Editing a nanobody against a Caldilineaceae DUF302 protein

The target, a DUF302 domain-containing protein from Caldilineaceae: MDVASFIEETLLGLAGIPQIVDSMVNVEGPVADGFGFVDDALYLRFYFNERTGTTAFALIQSDERVWGIDCDNRRGWHLHPVDAAQRHEPSDPKTIGEIMGLIAAALEAIVSSAS

The starting nanobody, numbered sequentially along its chain: QVQLVESGGGSVQAGGSLRLSCAASGNTLSNMIMGWFRQAPGKEREGVAALIVKYGRAYYADSVKGRFTVSLDNAKNTVYLQMNSLKPEDTALYYCAAKNLNDPGGDSLFSGMDYWGQGTQVTVSA

Structure prediction before any mutation:
């Protein structure tokens, strides 16, 4: 996967998540990173390096990671679940579309618990 | 390499205002996240405001929302923190910090800062 494909698939996925009201992406060489904003306390942070394959998505609430999924050459794919975001659970490889589904589910859990 | 120098600290009474400046040198700020941090005596350093420079988007800690505003002067390569309605609890050493927008080491806007200033003291008396 290259940076252009990562961006296209990520932005398409974010557009389908109703809690995400704004997004931004930055590209520098082989690296794409960006944000999907939910509100003034909760946002998605994402990163992709096409040279290394490093991929990360994290939901940040009040300056703490409350959910994440990432992949690097050392550990492979792993999950930081909503109830234990500091824990590294091994995960199967995910497509960007599958990750968008996981983000939507995590956001439903986080936003619904605030009501 | 980026070097950051803060200024504008001082003493004010509660309800007063101060504007801190963070002058950057050595690199442009266009691909950076700029942060303001503070550390009160006996407390851990905490993030108070961050600016995604390329997009002009700011983020604030709950304790300062509505009172503090971060801004940028591109021509001077300088980030400002406007602090209004100051409270004694805002008393701290204030730091400017920066990281590259594409830094894989930070998940939050306030984590993984690569460059730090020396700090400027703000004292708010009752």
């Amino acid at each position: 996967m290259d940076v252009a494909s990562f961006i296209e698939e990520t932005l398409l996925g974010l557009a389908g998540i109703p809690q995400i009201v704004d997004s931004m992406v930055n590209v520098e060489g082989p690296v794409a990173d960006g944000f999907g904003f939910v509100d003034d306390a909760l946002y998605l942070r994402f990163y992709f390096n096409e040279r290394t394959g490093t991929t990360a998505f994290a939901l940040i609430q009040s300056d703490e990671r409350v959910w994440g999924i990432d992949c690097d050459n050392r550990r492979g794919w792993h999950l930081h679940p909503v109830d234990a975001a500091q824990r590294h659970e091994p995960s199967d490889p995910k497509t960007i579309g599958e990750i968008m589904g996981l983000i939507a589910a995590a956001l439903e859990a986080i936003v619904s618990s605030a009501s | 390499q980026v070097q950051l120098v803060e200024s504008g600290g001082g003493s004010v009474q509660a309800g007063g205002s101060l504007r801190l400046s963070c002058a950057a040198s050595g690199n442009t700020l266009s691909n950076m996240i700029m942060g303001w941090f503070r550390q009160a005596p006996g407390k851990e350093r905490e993030g108070v405001a961050a600016l995604i420079v390329k997009y002009g988007r700011a983020y604030y800690a709950d304790s300062v929302k509505g009172r503090f505003t971060v801004s940028l002067d591109n021509a001077k390569n300088t980030v400002y923190l406007q602090m209004n309605s100051l409270k004694p609890e805002d008393t701290a050493l204030y730091y400017c910090a920066a990281k590259n927008l594409n830094d894989p080491g930070g998940d939050s806007l306030f984590s993984g800062m690569d460059y730090w200033g020396q700090g400027t003291q703000v004292t708010v008396s009752a």

Every structure and every verdict on binding here comes from computation, and none from measurement.

What do Y59K in CDR2 and L101N, P104G and S108K in CDR3 do for the starting nanobody, which has no reliable placement on the target?

Result: The candidate ranks lower. It has no reliable placement either, so contacts cannot explain the drop. The start remains the template, the best design so far, on which each candidate is built.

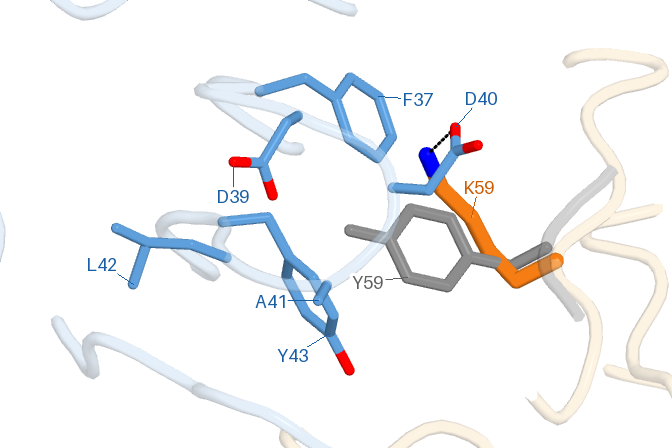
Y59K near target Phe37, Asp40 and Tyr43, with the old side chain gray, the new one orange and target residues blue. In every panel, a dashed line is a polar contact in that particular model; the description keeps to bonds found in a majority of the models.

What about F110L alone, at a CDR3 position whose contacts are still unknown?

Result: Predicted affinity rises sharply, and this becomes the template. A definite pose emerges, with Leu110 resting against target Asp63 and hydrogen-bonding to it through the backbone. The smaller side chain may let the loop approach more closely.

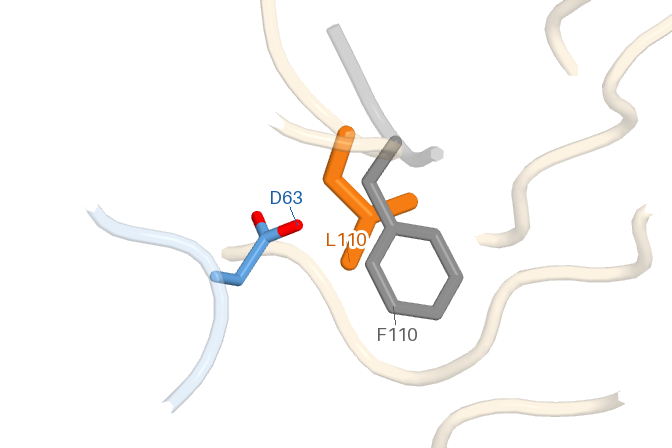
F110L beside target Asp63.

Binder Tyr55 lies against target Met24 and Phe35, while binder Ser108 hydrogen-bonds to target Asp63's backbone and side chain. How do Y55F and S108T fare?

Result: The ranking hardly moves, and the template stays. Phe55 keeps both contacts, suggesting the ring matters more than the hydroxyl. Thr108 gives up the bond to the target backbone but reaches target Ile60 and Glu64.

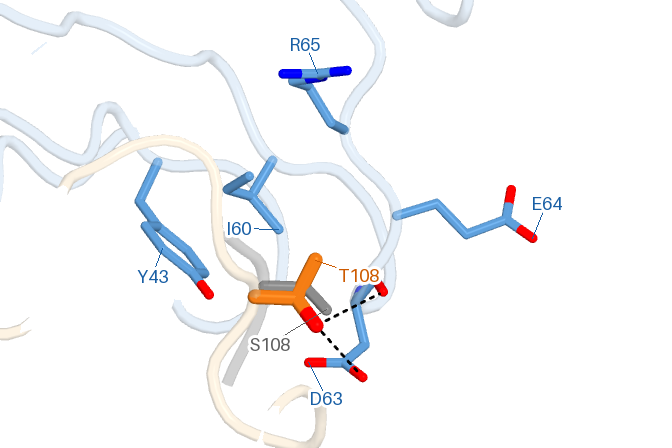
S108T among target Ile60, Asp63 and Glu64.

Binder Asp107 only grazes target Arg45 and Ile60. What comes of lengthening it with D107E?

Result: The edit is expected to reduce affinity and is set aside. Glu107 makes the same marginal contacts, which leaves the decline unexplained.

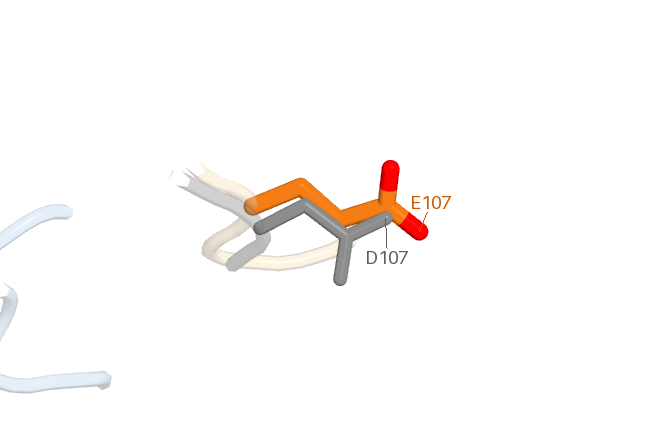
D107E, with no target residue close enough to draw.

What if D107L makes that position hydrophobic, while K54Q replaces a CDR2 lysine that hydrogen-bonds to target Asn26?

Result: Predicted affinity is about level, so the template stands. Leu107 settles against target Arg45 and Ala58, and binder Leu109 gains a backbone hydrogen bond to target Tyr43, but Gln54 merely brushes target Asn26. Gains and losses may cancel.

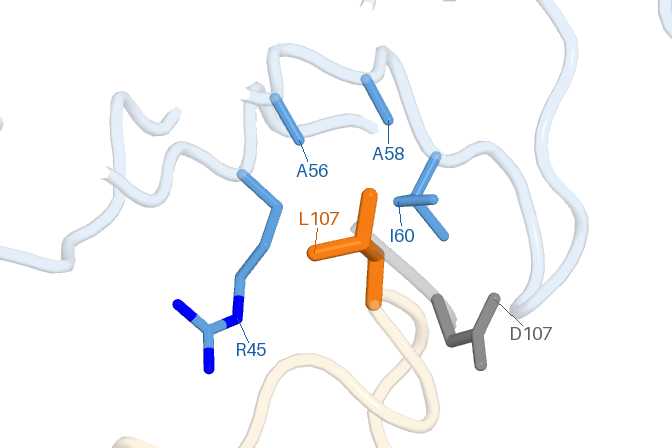
D107L with target Arg45, Ala58 and Ile60.

In CDR3, Pro104 sits against target Tyr47. What follows from P104Y?

Result: The candidate ranks far worse, with no dependable pose. Tyrosine may be too bulky here, or the loop may need proline's rigidity.

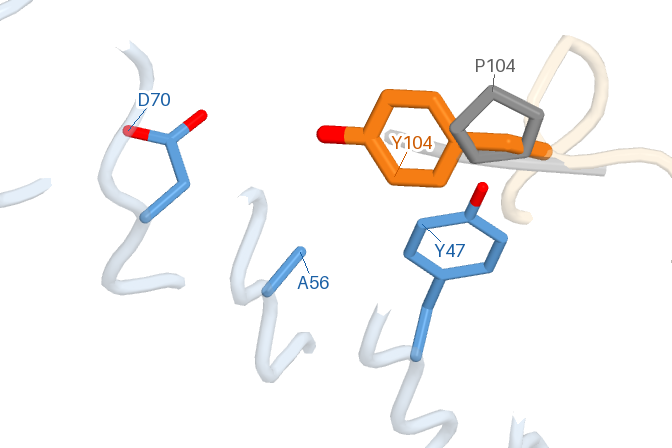
P104Y near target Tyr47, Ala56 and Asp70.

CDR2's Arg57 forms salt bridges with target Asp22 and Asp40 and touches Phe37. Binder Leu101 meets target Asn26, Phe35 and Arg45, while binder Pro104 and Leu110 meet target Tyr47 and Asp63 respectively. How do R57Q, L101F, P104A and L110N perform together?

Result: They underperform badly in silico, and the nanobody cannot be placed with confidence. Removing a charge that faces two acids is a plausible cause, though no edit is isolated.

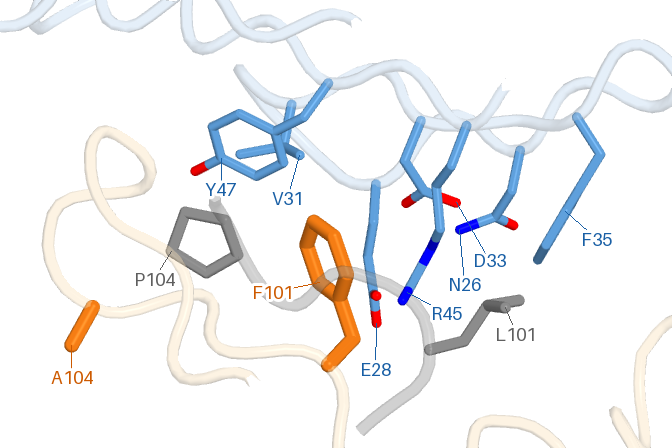
L101F and P104A overlaid on the template's pose, near target Asn26, Phe35, Arg45 and Tyr47.

Binder Lys54 and Asn102 hydrogen-bond to target Asn26 and Glu28 respectively. What is the effect of K54A with N102P?

Result: Predicted affinity falls. Ala54 has no lasting contact, and Pro102 lies along target Asn26 to Glu28, Val31 and Asp33 without hydrogen bonds. Elsewhere, CDR2 gains some contacts, but binder Tyr55 and Leu101 leave target Phe35, and binder Arg57 loses target Asp22. The losses probably outweigh the new packing.

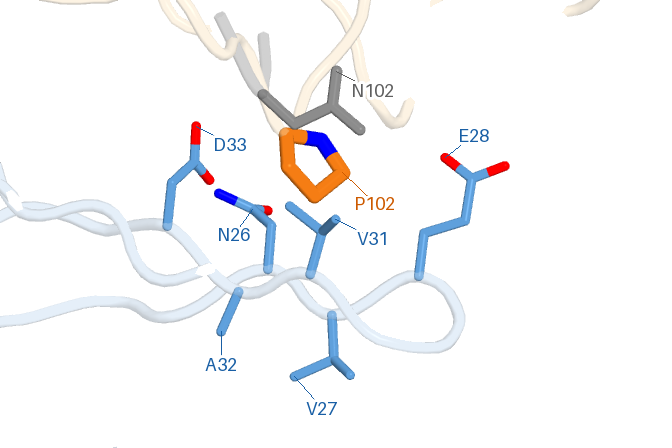
N102P with target Asn26, Glu28, Val31 and Asp33.

Binder Gly106 skims target Arg45, and binder Met113 has no stable partner. What if G106S and M113Y join Y55F, beside target Met24 and Phe35, and N102F, at the bond to target Glu28?

Result: This candidate ranks much lower. Phe102 trades the hydrogen bond for packing, Phe55 shifts off target Phe35, Ser106 bonds to target Arg45 through its backbone, and Tyr113 stays unengaged. Despite other gains, binder Tyr59 loses target Ser62 and Asp63, and binder Leu109 loses its bond to Asp63, which may loosen that side of the interface.

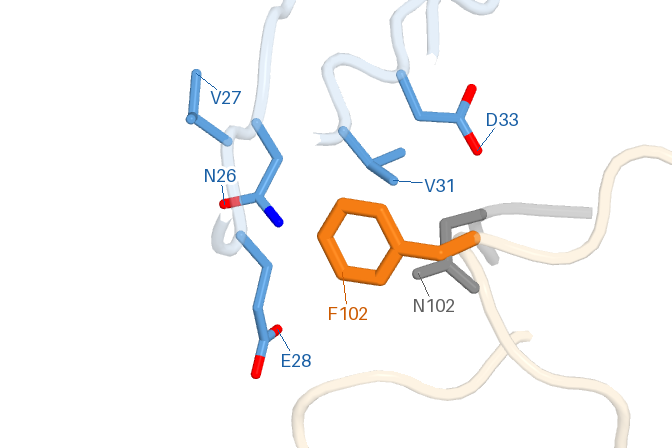
N102F with target Asn26, Glu28, Val31 and Asp33.

Binder Ile52 touches target Phe35, and binder Arg57 pairs with target Asp22 and Asp40. Binder Asp107 grazes target Arg45 and Ile60, as binder Ser111 does target Asp63. Where do I52S, R57N, D107R and S111N lead?

Result: Predicted affinity falls steeply, and no clear pose remains. Lost hydrophobic contact, lost salt bridges and a positive charge near target Arg45 could each contribute.

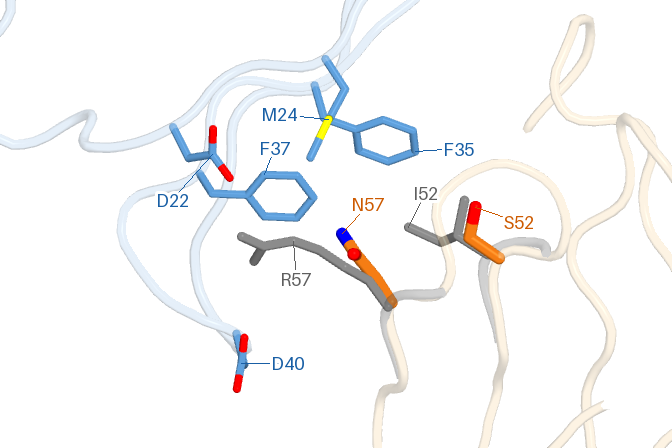
R57N and I52S overlaid on the template's pose, near target Asp22, Phe35, Phe37 and Asp40.

Neither Asn100 nor Gly105 in CDR3 holds a steady contact with the target. What do N100R and G105D change?

Result: The pair is expected to enhance affinity, and both edits enter the template. Arg100 forms a salt bridge with target Glu28, while Asp105 finds no partner. The new charge pair is the likelier reason, although neither edit is tested alone.

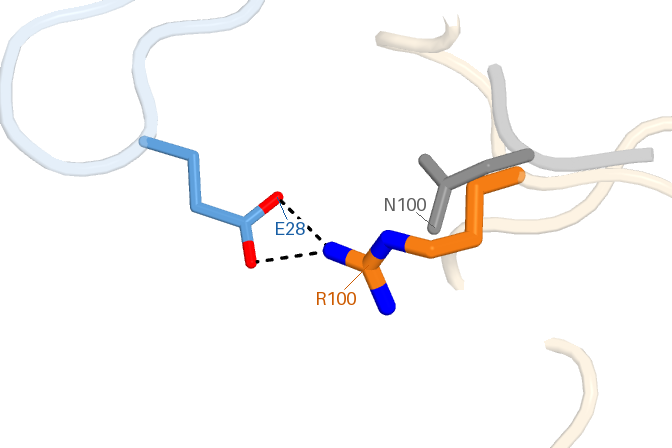
N100R beside target Glu28.

In this template, CDR1's Asn31 brushes target Asn26, and binder Asp103 is unengaged. Binder Tyr55 touches target Met24 and Phe35 and bonds to Val25's backbone, while binder Asp107 now meets target Ala58 and pairs with Arg65. How do N31Q, Y55F, D103T and D107E compare?

Result: The candidate outperforms the template in silico and replaces it. Gln31 hydrogen-bonds to target Asn26, Phe55 rests on target Met24, Val25 and Phe35, and Thr103 skims target Asp33 and Tyr47. Glu107 keeps the salt bridge and adds a backbone bond to target Arg45, though it nears the like-charged Asp70. Framework Lys65 takes over target Asp40 from binder Arg57, while binder Leu101 and Asn102 lose bonds to target Arg45 and Glu28. Longer reach at binder positions 31 and 107 may help, but D107E alone ranked lower earlier, so any benefit from it would depend on context.

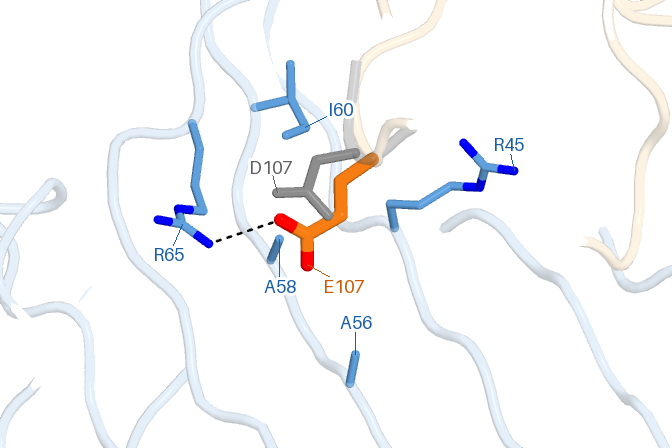
D107E among target Arg45, Ala58, Ile60 and Arg65.

Binder Ser108 lies against target Ile60 and Asp63, bonding to the latter's backbone. What does S108T do by itself?

Result: It ranks far lower. Thr108 bonds to target Asp63's side chain instead and touches Glu64, while binder Lys54 and Phe55 lose packing against target Asn26 and Val25. The extra methyl group, tolerated alongside Y55F on an earlier template, may displace this arrangement.

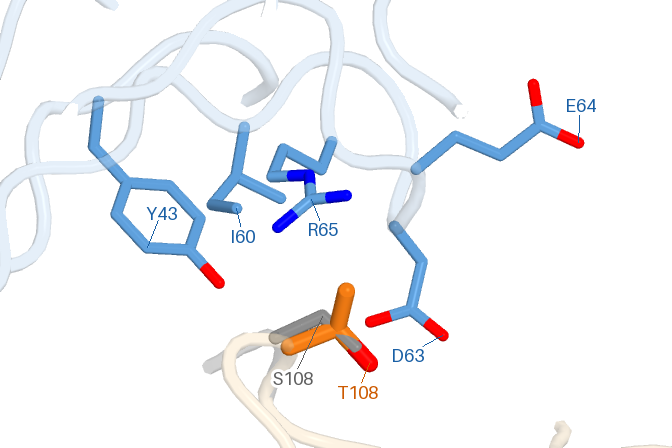
S108T with target Tyr43, Ile60, Asp63 and Glu64.

Binder Asn102 now hydrogen-bonds to target Asn26, Val31 and Asp33, binder Glu107 pairs with target Arg65, and binder Ser108 and Ser111 adjoin target Asp63. What about N102P, E107D, S108T and S111G?

Result: Predicted affinity falls a long way, and the pose becomes uncertain. Proline lacks both asparagine's side-chain amide and a backbone NH, so it probably breaks that network, though S108T is already costly alone.

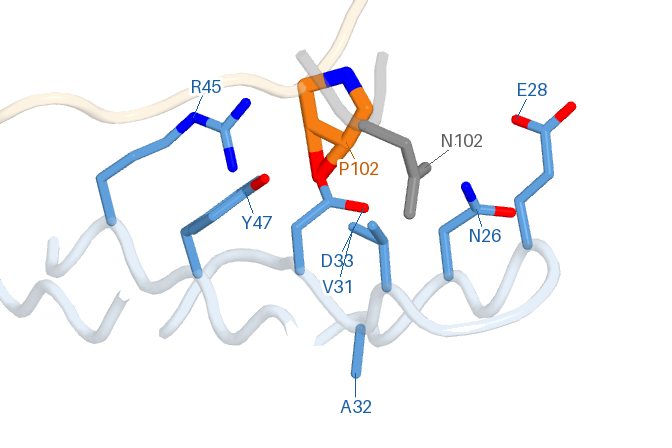
N102P near target Asn26, Glu28, Val31 and Asp33.

Binder Ser111 makes only glancing contact with target Asp63. How does S111G fare alone?

Result: It is expected to reduce affinity greatly. Gly111 keeps the glancing contact, but binder Lys54 and Asn102 lose contacts with target Asn26. Glycine's flexibility may unsettle CDR3 at a distance.

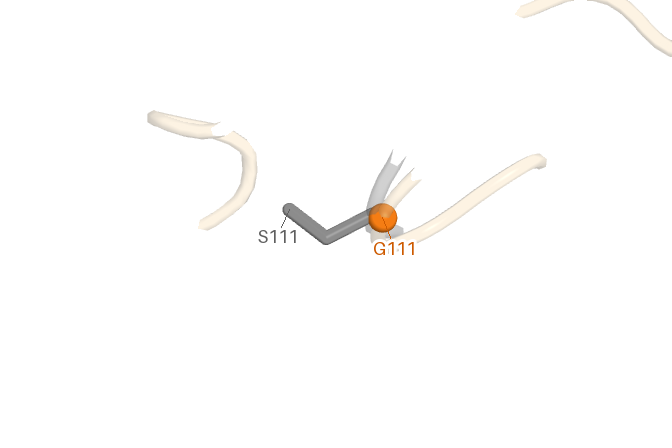
S111G, with no target residue near enough to show.

With binder Pro104 against target Tyr47 and binder Leu110 against target Asp63, what do P104N and L110V bring?

Result: The candidate ranks much worse and lacks a trustworthy pose. Losing proline may again be responsible, although valine's branching close to the backbone could also distort the loop.

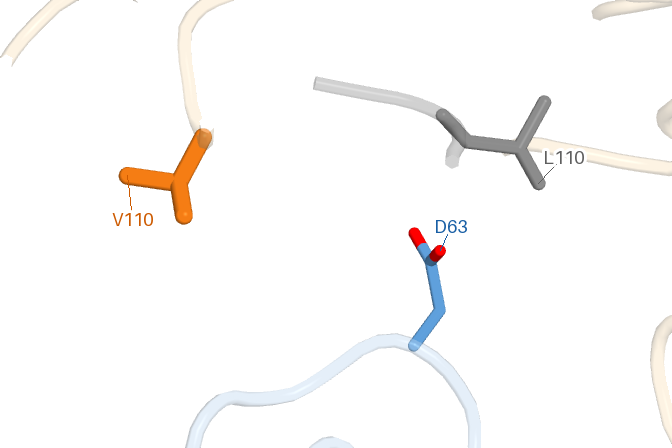
L110V overlaid on the template's pose, beside target Asp63.

Binder Leu109 nestles against target Phe35 and Tyr43, and its backbone bonds to target Tyr43 and Asp63. What happens with L109S?

Result: Predicted affinity falls sharply, leaving no credible placement. Small, polar serine probably cannot replace leucine's hydrophobic contact with the aromatic rings.

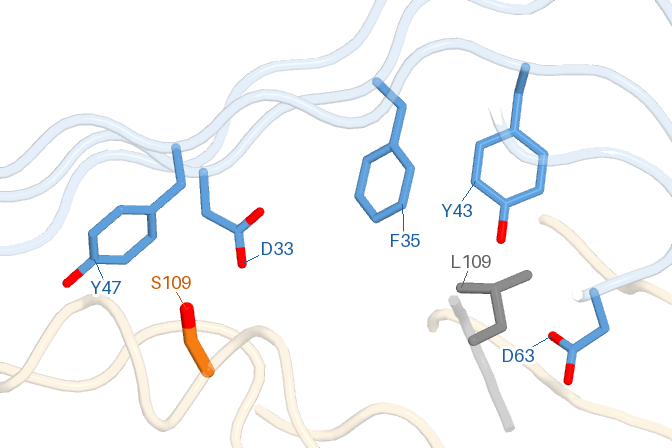
L109S overlaid on the template's pose, near target Phe35, Tyr43 and Asp63.

The best design carries N31Q, Y55F, N100R, D103T, G105D, D107E and F110L, ranks far above the start and has a confidently predicted interface: QVQLVESGGGSVQAGGSLRLSCAASGNTLSQMIMGWFRQAPGKEREGVAALIVKFGRAYYADSVKGRFTVSLDNAKNTVYLQMNSLKPEDTALYYCAAKRLNTPDGESLLSGMDYWGQGTQVTVSA

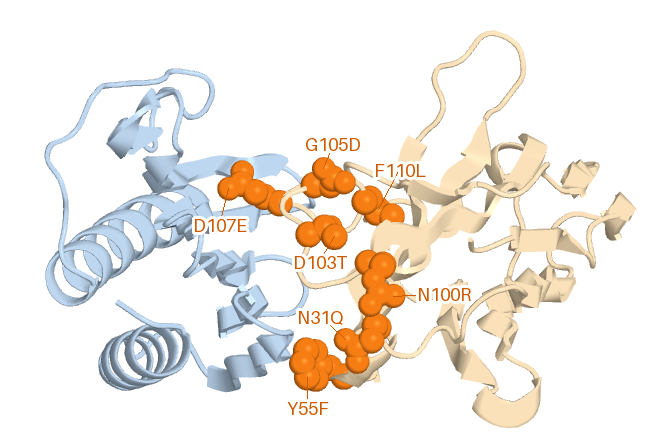
The final complex, with the target pale blue, the binder pale orange and side chains that differ from the start as orange spheres.

What does this target want from a binder? The predictions favor hydrophobic side chains over its strands: binder Ile52, Phe55, Leu101 and Leu109 around target Phe35, and binder Pro104 against target Tyr47. Of these, Leu109 and Pro104 have the support of single edits. At the target's Asp63 loop, the predictions favor serine at binder position 108 and leucine at 110, with backbone bonds from 109 and 110.

Around this core, the modelled interface pairs binder Arg57, Lys65 and Arg100 with target Asp22, Asp40 and Glu28, and binder Glu107 with target Arg65. Binder Gln31, Lys54 and Asn102 supply hydrogen bonds to target Asn26. The evidence for these polar positions comes mostly from combined edits.

In the binder, the predictions argue against serine at 109, phenylalanine at 110, glycine at 111, threonine at 108 in the final loop, and replacing Pro104. Less directly, they also disfavor removing Arg57's charge or Asn102's hydrogen bonding.